# A nanobody on the strands and loops of a CoA pyrophosphatase

The surface this nanobody covers on its target, a CoA pyrophosphatase from Actinomycetota, combines a proline-rich stretch near the N-terminus, several strands, and loops rich in glycine. Every structure and binding effect described here is a computer prediction, with no measurement behind it.

Target sequence: MARARGGHQHIPRPPHVEAGHPPPWSALDNGARAVDVERVRRAVKAAPPGRPLAPTAPGAQAAAVLVPVFEEDGLARLVLTRRSTDLPSHQGQVAFPGGKVHPGETSEAGALREAHEEVGIRPEEVDVVGPLEELATVAGGFVLAPFVGVLPGRPALVPNPGEVARVFDVAFADLLEAGVYHGERWELPGVGERPMHFFDIDGETVWGATARILHDLLVVVTSSLR

Starting nanobody: QVQLQESGGGLVQAGGSLRLSCAASGNIYILLAGGWYRQAPGKERELVAGINLNRIADYADSVKGRFTISRDNAKNTVYLQMNSLKPEDTAVYYCAVVATGPDDPFHPNLYWGQGTQVTVSS

Backbone model:
């Protein structure tokens, strides 16, 4: 039996879900889907500054992630983790390395610290190219700062087994392939209508904040040629 | 890992009142949002009322001015006060909660109660 493209992550869909828009990159030629690290670097540096998020209520927490990017065989790849879970019938959620930002710590420093703790990426080897737009997580509670960091090559990863069940990497070109991305629109109690992003890739289904970061990064990278 | 205990349903005459409660228990870090859905026989489940972490509430048009949603964060409990009840409010009412556990605050889950019957007679 062929392995499914996606995984068995728990996805708590509400009763009514509508289709989202097709991927913004759906019209790209196959040749234009070949993305190298220099294209990622230029696109991230050239992206317009994100709008500041509105001040949040007391209790909102700052979080940060590293989007680790490296080049192999002329193609950019990014590193993802699958978190550990104690539910054997469900795969853990897919996330970039990251977590809460400590008091007195910058978000960039927090992203680098968490990546080192979770998967062994050495902060001194990361060329942080820039932030992506900050985002509030679904239903609030966190403001998440993503940082794109270019590694010198394929990293020697050391996953923390208490936190990380799997570490893997995927090519930007593979994320852009037809059938990998789909969007949905969810209505949630007390939250309202929200766009949701999904990627089925490498035996995993990526959704939530991670998929939103992937979507936004792919838009930035694919729009840089216009 | 998260369980919702609903209470407060039953039979009431038109014009009467009921108060539904939904207490969330288990491995909860933050109760981000909560709400009530209802489903009458032969109809789709519909959102009745929702309330977020900042206590901002929204309501279906059919219940505005009659129903009030509230929350008690110390008890992880959401309440629906239903006044001026009409026979068309007869339905099974389902609590729904958006919450995170302590191990994954970035992927909140949606949890459902088992439902409680509300019957409004003339």
């Amino acid at each position: 039996m062929a392995r499914a493209r996606g995984g068995h992550q728990h996805i708590p869909r509400p009763p009514h879900v509508e289709a989202g828009h097709p991927p913004p990159w759906s019209a790209l030629d196959n040749g234009a889907r070949a993305v190298d690290v220099e294209r990622v670097r230029r696109a991230v540096k050239a992206a317009p500054p994100g709008r500041p998020l509105a001040p949040t209520a007391p209790g909102a927490q700052a979080a940060a992630v590293l989007v680790p990017v490296f080049e192999e065989d002329g193609l950019a790849r990014l590193v993802l983790t699958r978190r550990s879970t104690d539910l054997p019938s469900h795969q853990g959620q897919v996330a970039f390395p990251g977590g809460k930002v400590h008091p007195g710590e910058t978000s960039e420093a927090g992203a680098l610290r968490e990546a080192h703790e979770e998967v062994g990426i050495r902060p001194e080897e990361v060329d942080v190219v820039g932030p992506l737009e900050e985002l509030a997580t679904v239903a609030g509670g966190f403001v998440l700062a993503p940082f794109v960091g270019v590694l010198p090559g394929r990293p020697a990863l050391v996953p923390n087994p208490g936190e990380v069940a799997r570490v893997f990497d995927v090519a930007f070109a593979d994320l852009l392939e037809a059938g990998v991305y789909h969007g949905e629109r969810w209505e949630l109690p007390g939250v309202g209508e929200r766009p949701m992003h999904f990627f089925d890739i490498d035996g995993e289904t990526v959704w939530g904040a991670t998929a939103r970061i992937l979507h936004d990064l792919l838009v930035v990278v694919t729009s840089s040629l216009r | 890992q998260v369980q919702l205990q609903e209470s407060g349903g039953g039979l009431v005459q038109a014009g009467g009142s009921l108060r539904l409660s939904c207490a969330a228990s288990g491995n909860i870090y933050i109760l981000l949002a909560g709400g009530w859905y209802r489903q009458a026989p032969g109809k789709e489940r519909e959102l009745v009322a929702g309330i977020n972490l900042n206590r901002i509430a929204d309501y279906a048009d059919s219940v505005k001015g009659r129903f009030t949603i509230s929350r008690d964060n110390a008890k992880n409990t959401v309440y629906l006060q239903m006044n001026s009840l009409k026979p068309e409010d007869t339905a099974v009412y389902y609590c729904a909660v958006v919450a995170t556990g302590p191990d994954d605050p970035f992927h909140p889950n949606l949890y459902w109660g088992q439902g409680t019957q509300v019957t409004v007679s003339s």

Numbering runs sequentially along each chain, without an antibody scheme. At the outset, the binder's CDR1 reaches target Q61, K100 and A139, its CDR3 meets target A63, Q93 and F142, and its framework lies against target P15, H16 and P189. Each step edits the running best, initially this starting nanobody.

## CDR2 and CDR1

The first edit is N54I in CDR2, where the asparagine only grazes target A57. Predicted affinity falls. The isoleucine rests against target P58, but binder E44 and R45 lose their hold on target H16. A small peripheral gain may not repay that framework loss, and the edit is dropped.

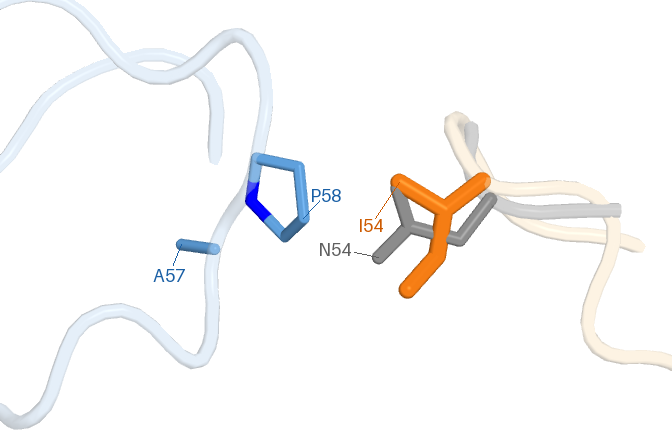
N54I beside target A57 and P58, with the old side chain in gray, the new one in orange and target residues in blue. Dashes in these pictures mark polar contacts in a single prediction; only those that persist from model to model count as bonds in the text.

Next come Y29S, L32F and P108K together. In CDR1, Y29 hydrogen-bonds to target Q61 and K100 while L32 touches target A139; in CDR3, P108 skims target P12, V138 and W207. The combination is predicted to destabilize the complex severely, and no reliable binding mode emerges. Losing the tyrosine's hydrogen bonds or putting charge near nonpolar residues could be responsible, but the edits cannot be separated. None is kept.

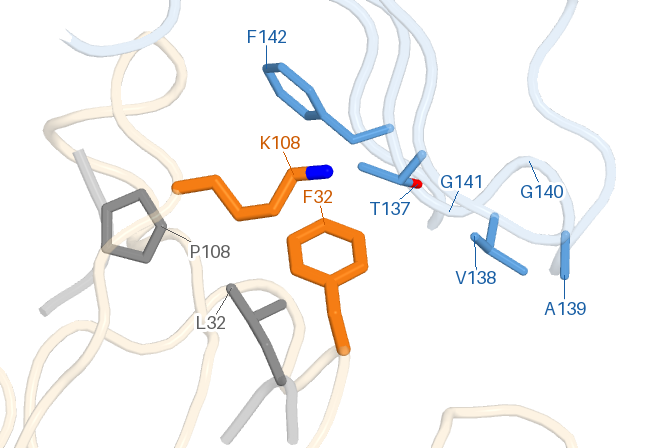
L32F and P108K with the target stretch from T137 to F142.

## CDR3 and its neighboring loops

The following step combines I30R, D103S and F106I. Binder I30 and D103 have no consistent partners, whereas F106 lies against target A63, G99 and F142. These edits are expected to reduce affinity. R30 reaches target Q61 and hydrogen-bonds to the G141 backbone, S103 stays free, and I106 retains target A63 and F142 but not G99. Binder D58 also ends up near the like charge of target E187. That repulsion or the missing aromatic ring may contribute, and the set is discarded.

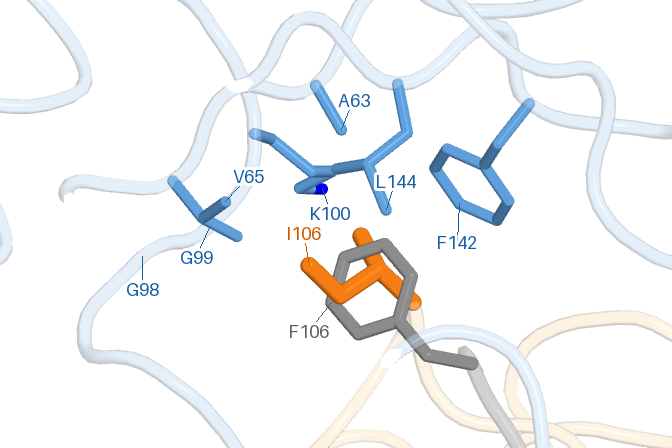
F106I among target A63, V65, G99, F142 and L144.

P108W, made alone, replaces the CDR3 proline that lightly brushes target P12, V138 and W207. Predicted affinity rises. The tryptophan nestles among target P12, V138, W186, L188, M196 and W207, and binder D103 gains a salt bridge to target K100, although F106 slips away from target A63 and F142. The broad indole probably fills a hydrophobic pocket that proline left largely empty. This becomes the running best.

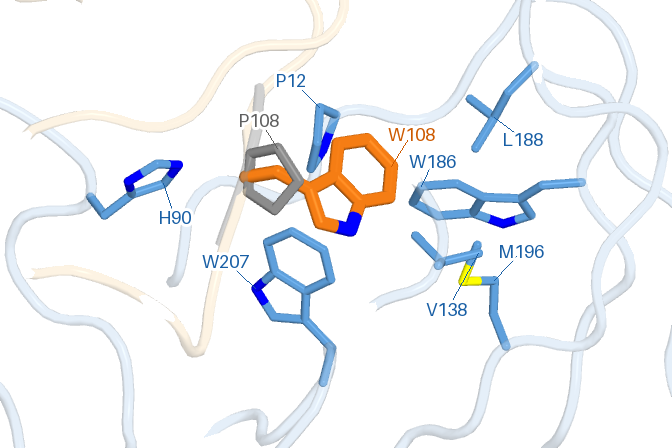
P108W with target P12, V138, W186, L188, M196 and W207.

In CDR2, L53F enlarges a leucine that leans on target A57. Predicted affinity is essentially unchanged. The ring additionally reaches target G140 and G141, but binder L32 and A33 lose their contacts and the D103 salt bridge disappears. Gains and losses seem to cancel, so leucine stays.

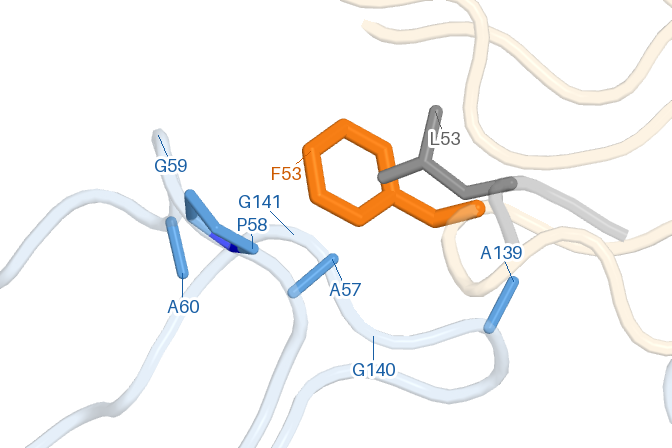
L53F near target A57, G140 and G141.

D58R, P105K and N109L arrive together. Binder D58 is marginally in contact with target G190, P105 sits against target A63 and F142, and N109 hydrogen-bonds to target H10 while touching P12. No appreciable change in affinity is expected. K105 forms salt bridges with target E114 and E118, yet also approaches the positive R83. L109 keeps target P12 without the hydrogen bond, and R58 merely skirts target V191 and G192. Repulsion and lost interactions may offset the new ion pairs, and the running best stands.

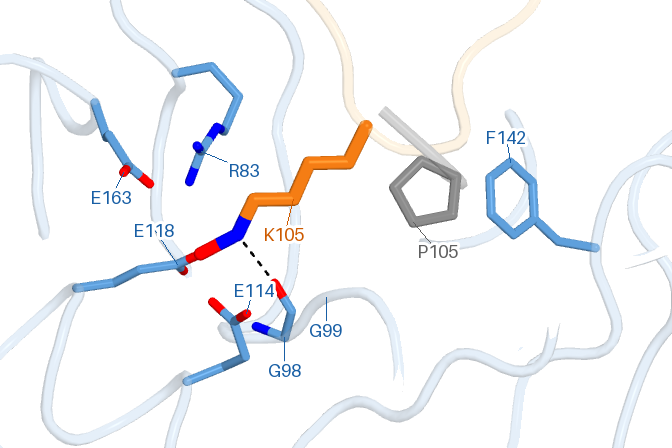
P105K with target R83, G98, E114, E118 and F142.

## Facing the target's glycine-containing loops

G50F puts a ring on a CDR2 glycine that just reaches target P189 and G190. Predicted affinity falls sharply, and the nanobody cannot be placed with confidence. The target loop probably passes too close to leave room for phenylalanine, so glycine is retained.

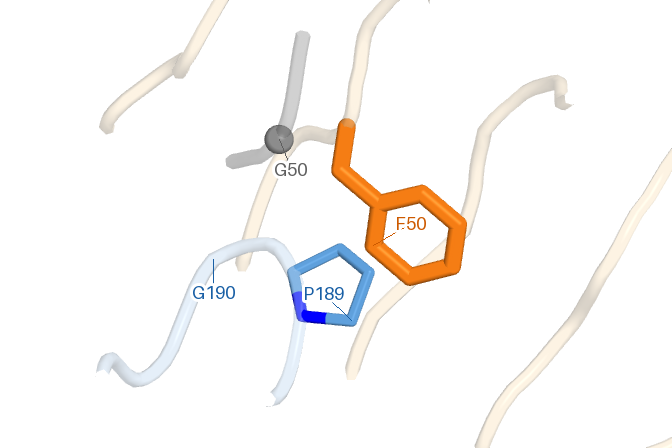
G50F opposite target P189 and G190.

In CDR1, I30F replaces a residue in glancing contact with target G141. The edit is predicted to leave the complex about as stable as before. The phenylalanine settles against target G59, apparently exchanging one peripheral contact for another, and is not adopted.

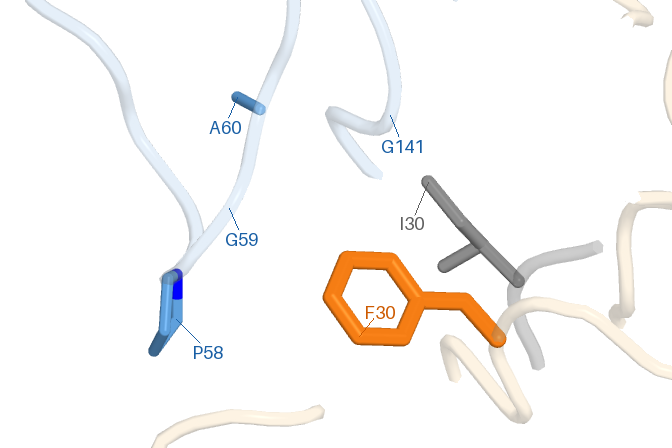
I30F near target G59 and G141.

G35S adds a small polar side chain to a CDR1 glycine at the edge of contact with target P189. It is expected to reduce affinity greatly. Serine does press against that proline, but binder V98 loses it, and binder F106 loses a backbone hydrogen bond to target A209. Even this little bulk may disturb how the target loop seats, so the glycine stays.

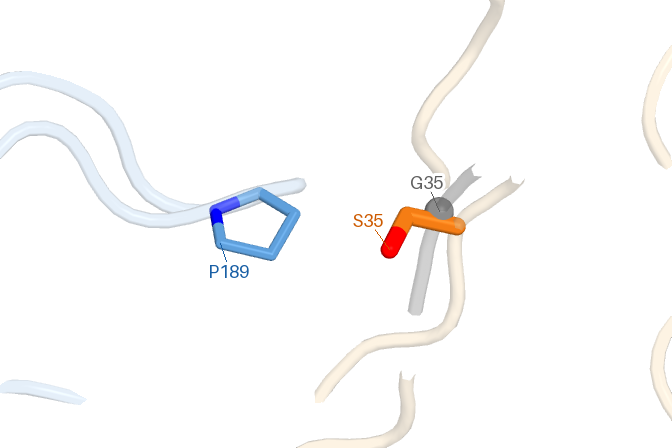
G35S next to target P189.

## Along CDR3

D103R reverses the charge of the aspartate that, in the running best, forms a salt bridge with target K100. The edit is predicted to stabilize the complex. Arginine hydrogen-bonds to the backbone of target G162, and binder F106 regains target A63 and F142 while releasing V65. The long side chain may offer an anchor that lets CDR3 sit better, outweighing the lost salt bridge. R103 is carried forward.

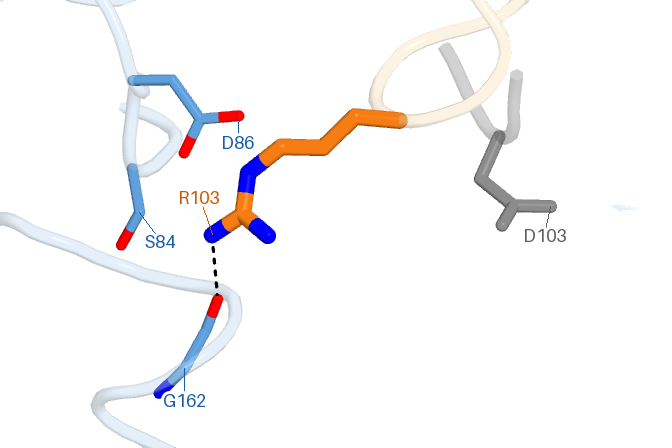
D103R, with the old binder laid onto the new pose, near target S84, D86 and G162.

L110K changes a CDR3 leucine that rests among target P12, P14 and P189. Predicted affinity drops steeply, with no trustworthy arrangement of the complex. Burying a charge among these nonpolar rings is the likely cost, and the leucine is kept.

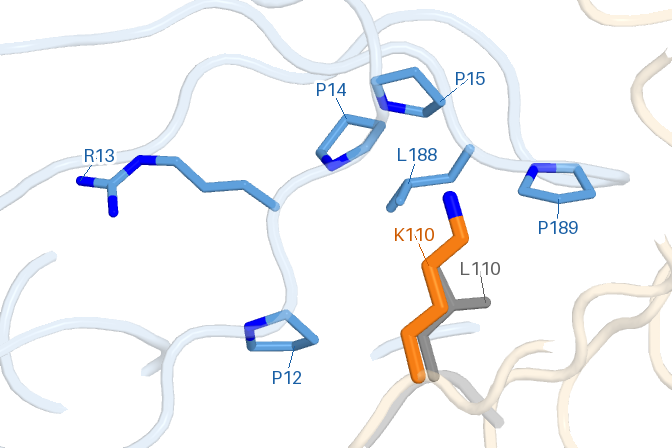
L110K amid target P12, P14, P15, L188 and P189.

## The rim near target G190 and H10

The next step joins L32Y, N52R and N54D. Binder L32 contacts target A139, N52 lies against target G190, and N54 grazes target P58. Together the edits are predicted to destabilize the complex. Y32 extends to target G140, R52 keeps G190, and D54 stays peripheral, while binder Y29 loses its packing against target Q61 and A33 loses target G190. The larger side chains may displace CDR1, though no single edit can be blamed. All are set aside.

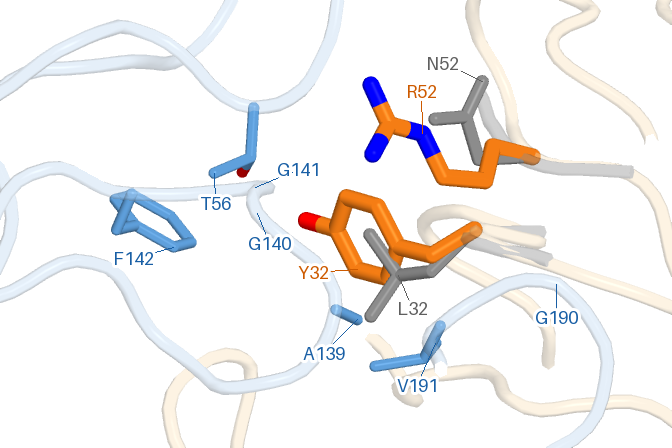
L32Y and N52R with target A139, G140, G190 and V191.

N52D alone puts a negative charge on the CDR2 residue beside target G190. Predicted affinity holds roughly level. The aspartate keeps only a faint contact with that glycine, suggesting that this interaction contributes little. The running best is unchanged.

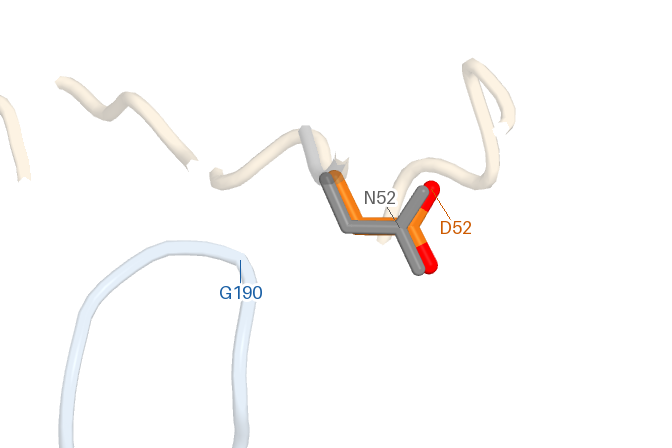
N52D beside target G190.

D58N, D104S and N109S are then made together. Binder D58 now has no regular partner, D104 brushes target R83, and N109 hydrogen-bonds to target H10 and touches P12. The set is expected to enhance affinity. N58 grazes target G190, S104 finds no lasting contact, and S109 only skims target H10 and P12; binder W108 trades contact with target P12 for M196. These contacts do not explain the gain. Shedding unpaired negative charge might help, but no edit is isolated, and all are carried forward.

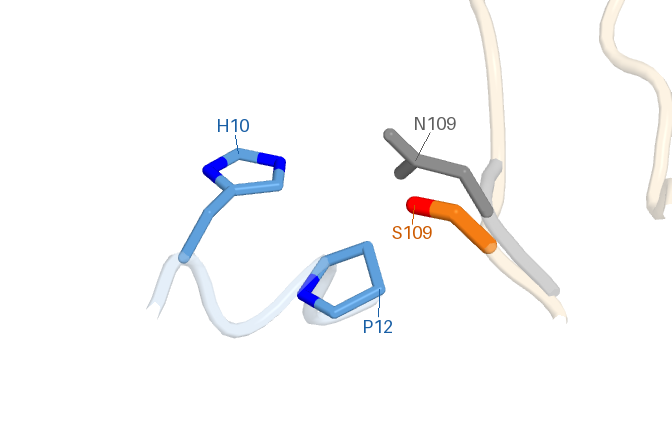
N109S with target H10 and P12.

## What this surface wants from a binder

The best design overall carries D58N, D103R, D104S, P108W and N109S. Its modelled interface is confident, and its predicted affinity is far higher than at the start.

Final nanobody: QVQLQESGGGLVQAGGSLRLSCAASGNIYILLAGGWYRQAPGKERELVAGINLNRIANYADSVKGRFTISRDNAKNTVYLQMNSLKPEDTAVYYCAVVATGPRSPFHWSLYWGQGTQVTVSS

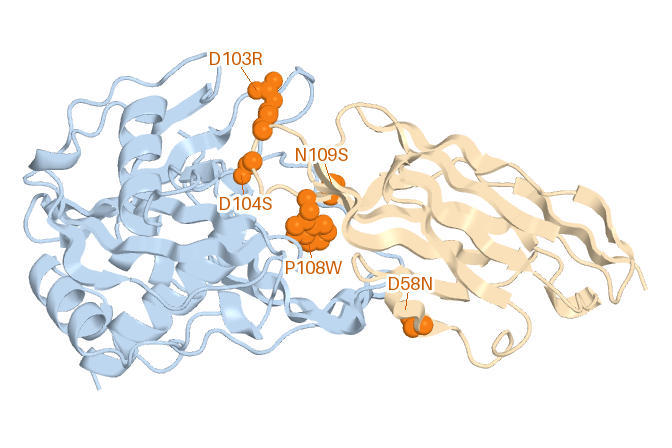
The whole final complex, with the target in pale blue, the binder in pale orange and side chains that differ from the start as orange spheres.

The predictions favor a hydrophobic CDR3 core: a large aromatic at binder position 108 against target V138, W186, L188, M196 and W207, and leucine at 110 among the target's prolines. They also favor arginine at binder 103, reaching the target G162 backbone. Binder F106, against target A63, V65 and L144, and Y29, hydrogen-bonded to target Q61 and K100, look worth keeping, although neither was edited alone.

Target P189 is cradled by binder Y37, L47, V98 and L110, and the predictions favor leaving it room with glycine at binder 35 and 50. Small, neutral polar residues at binder 58, 104 and 109 are favored as a group. The models argue against lysine at binder 110 and isoleucine at 54, and show no benefit from phenylalanine at 30 or 53 on the rim.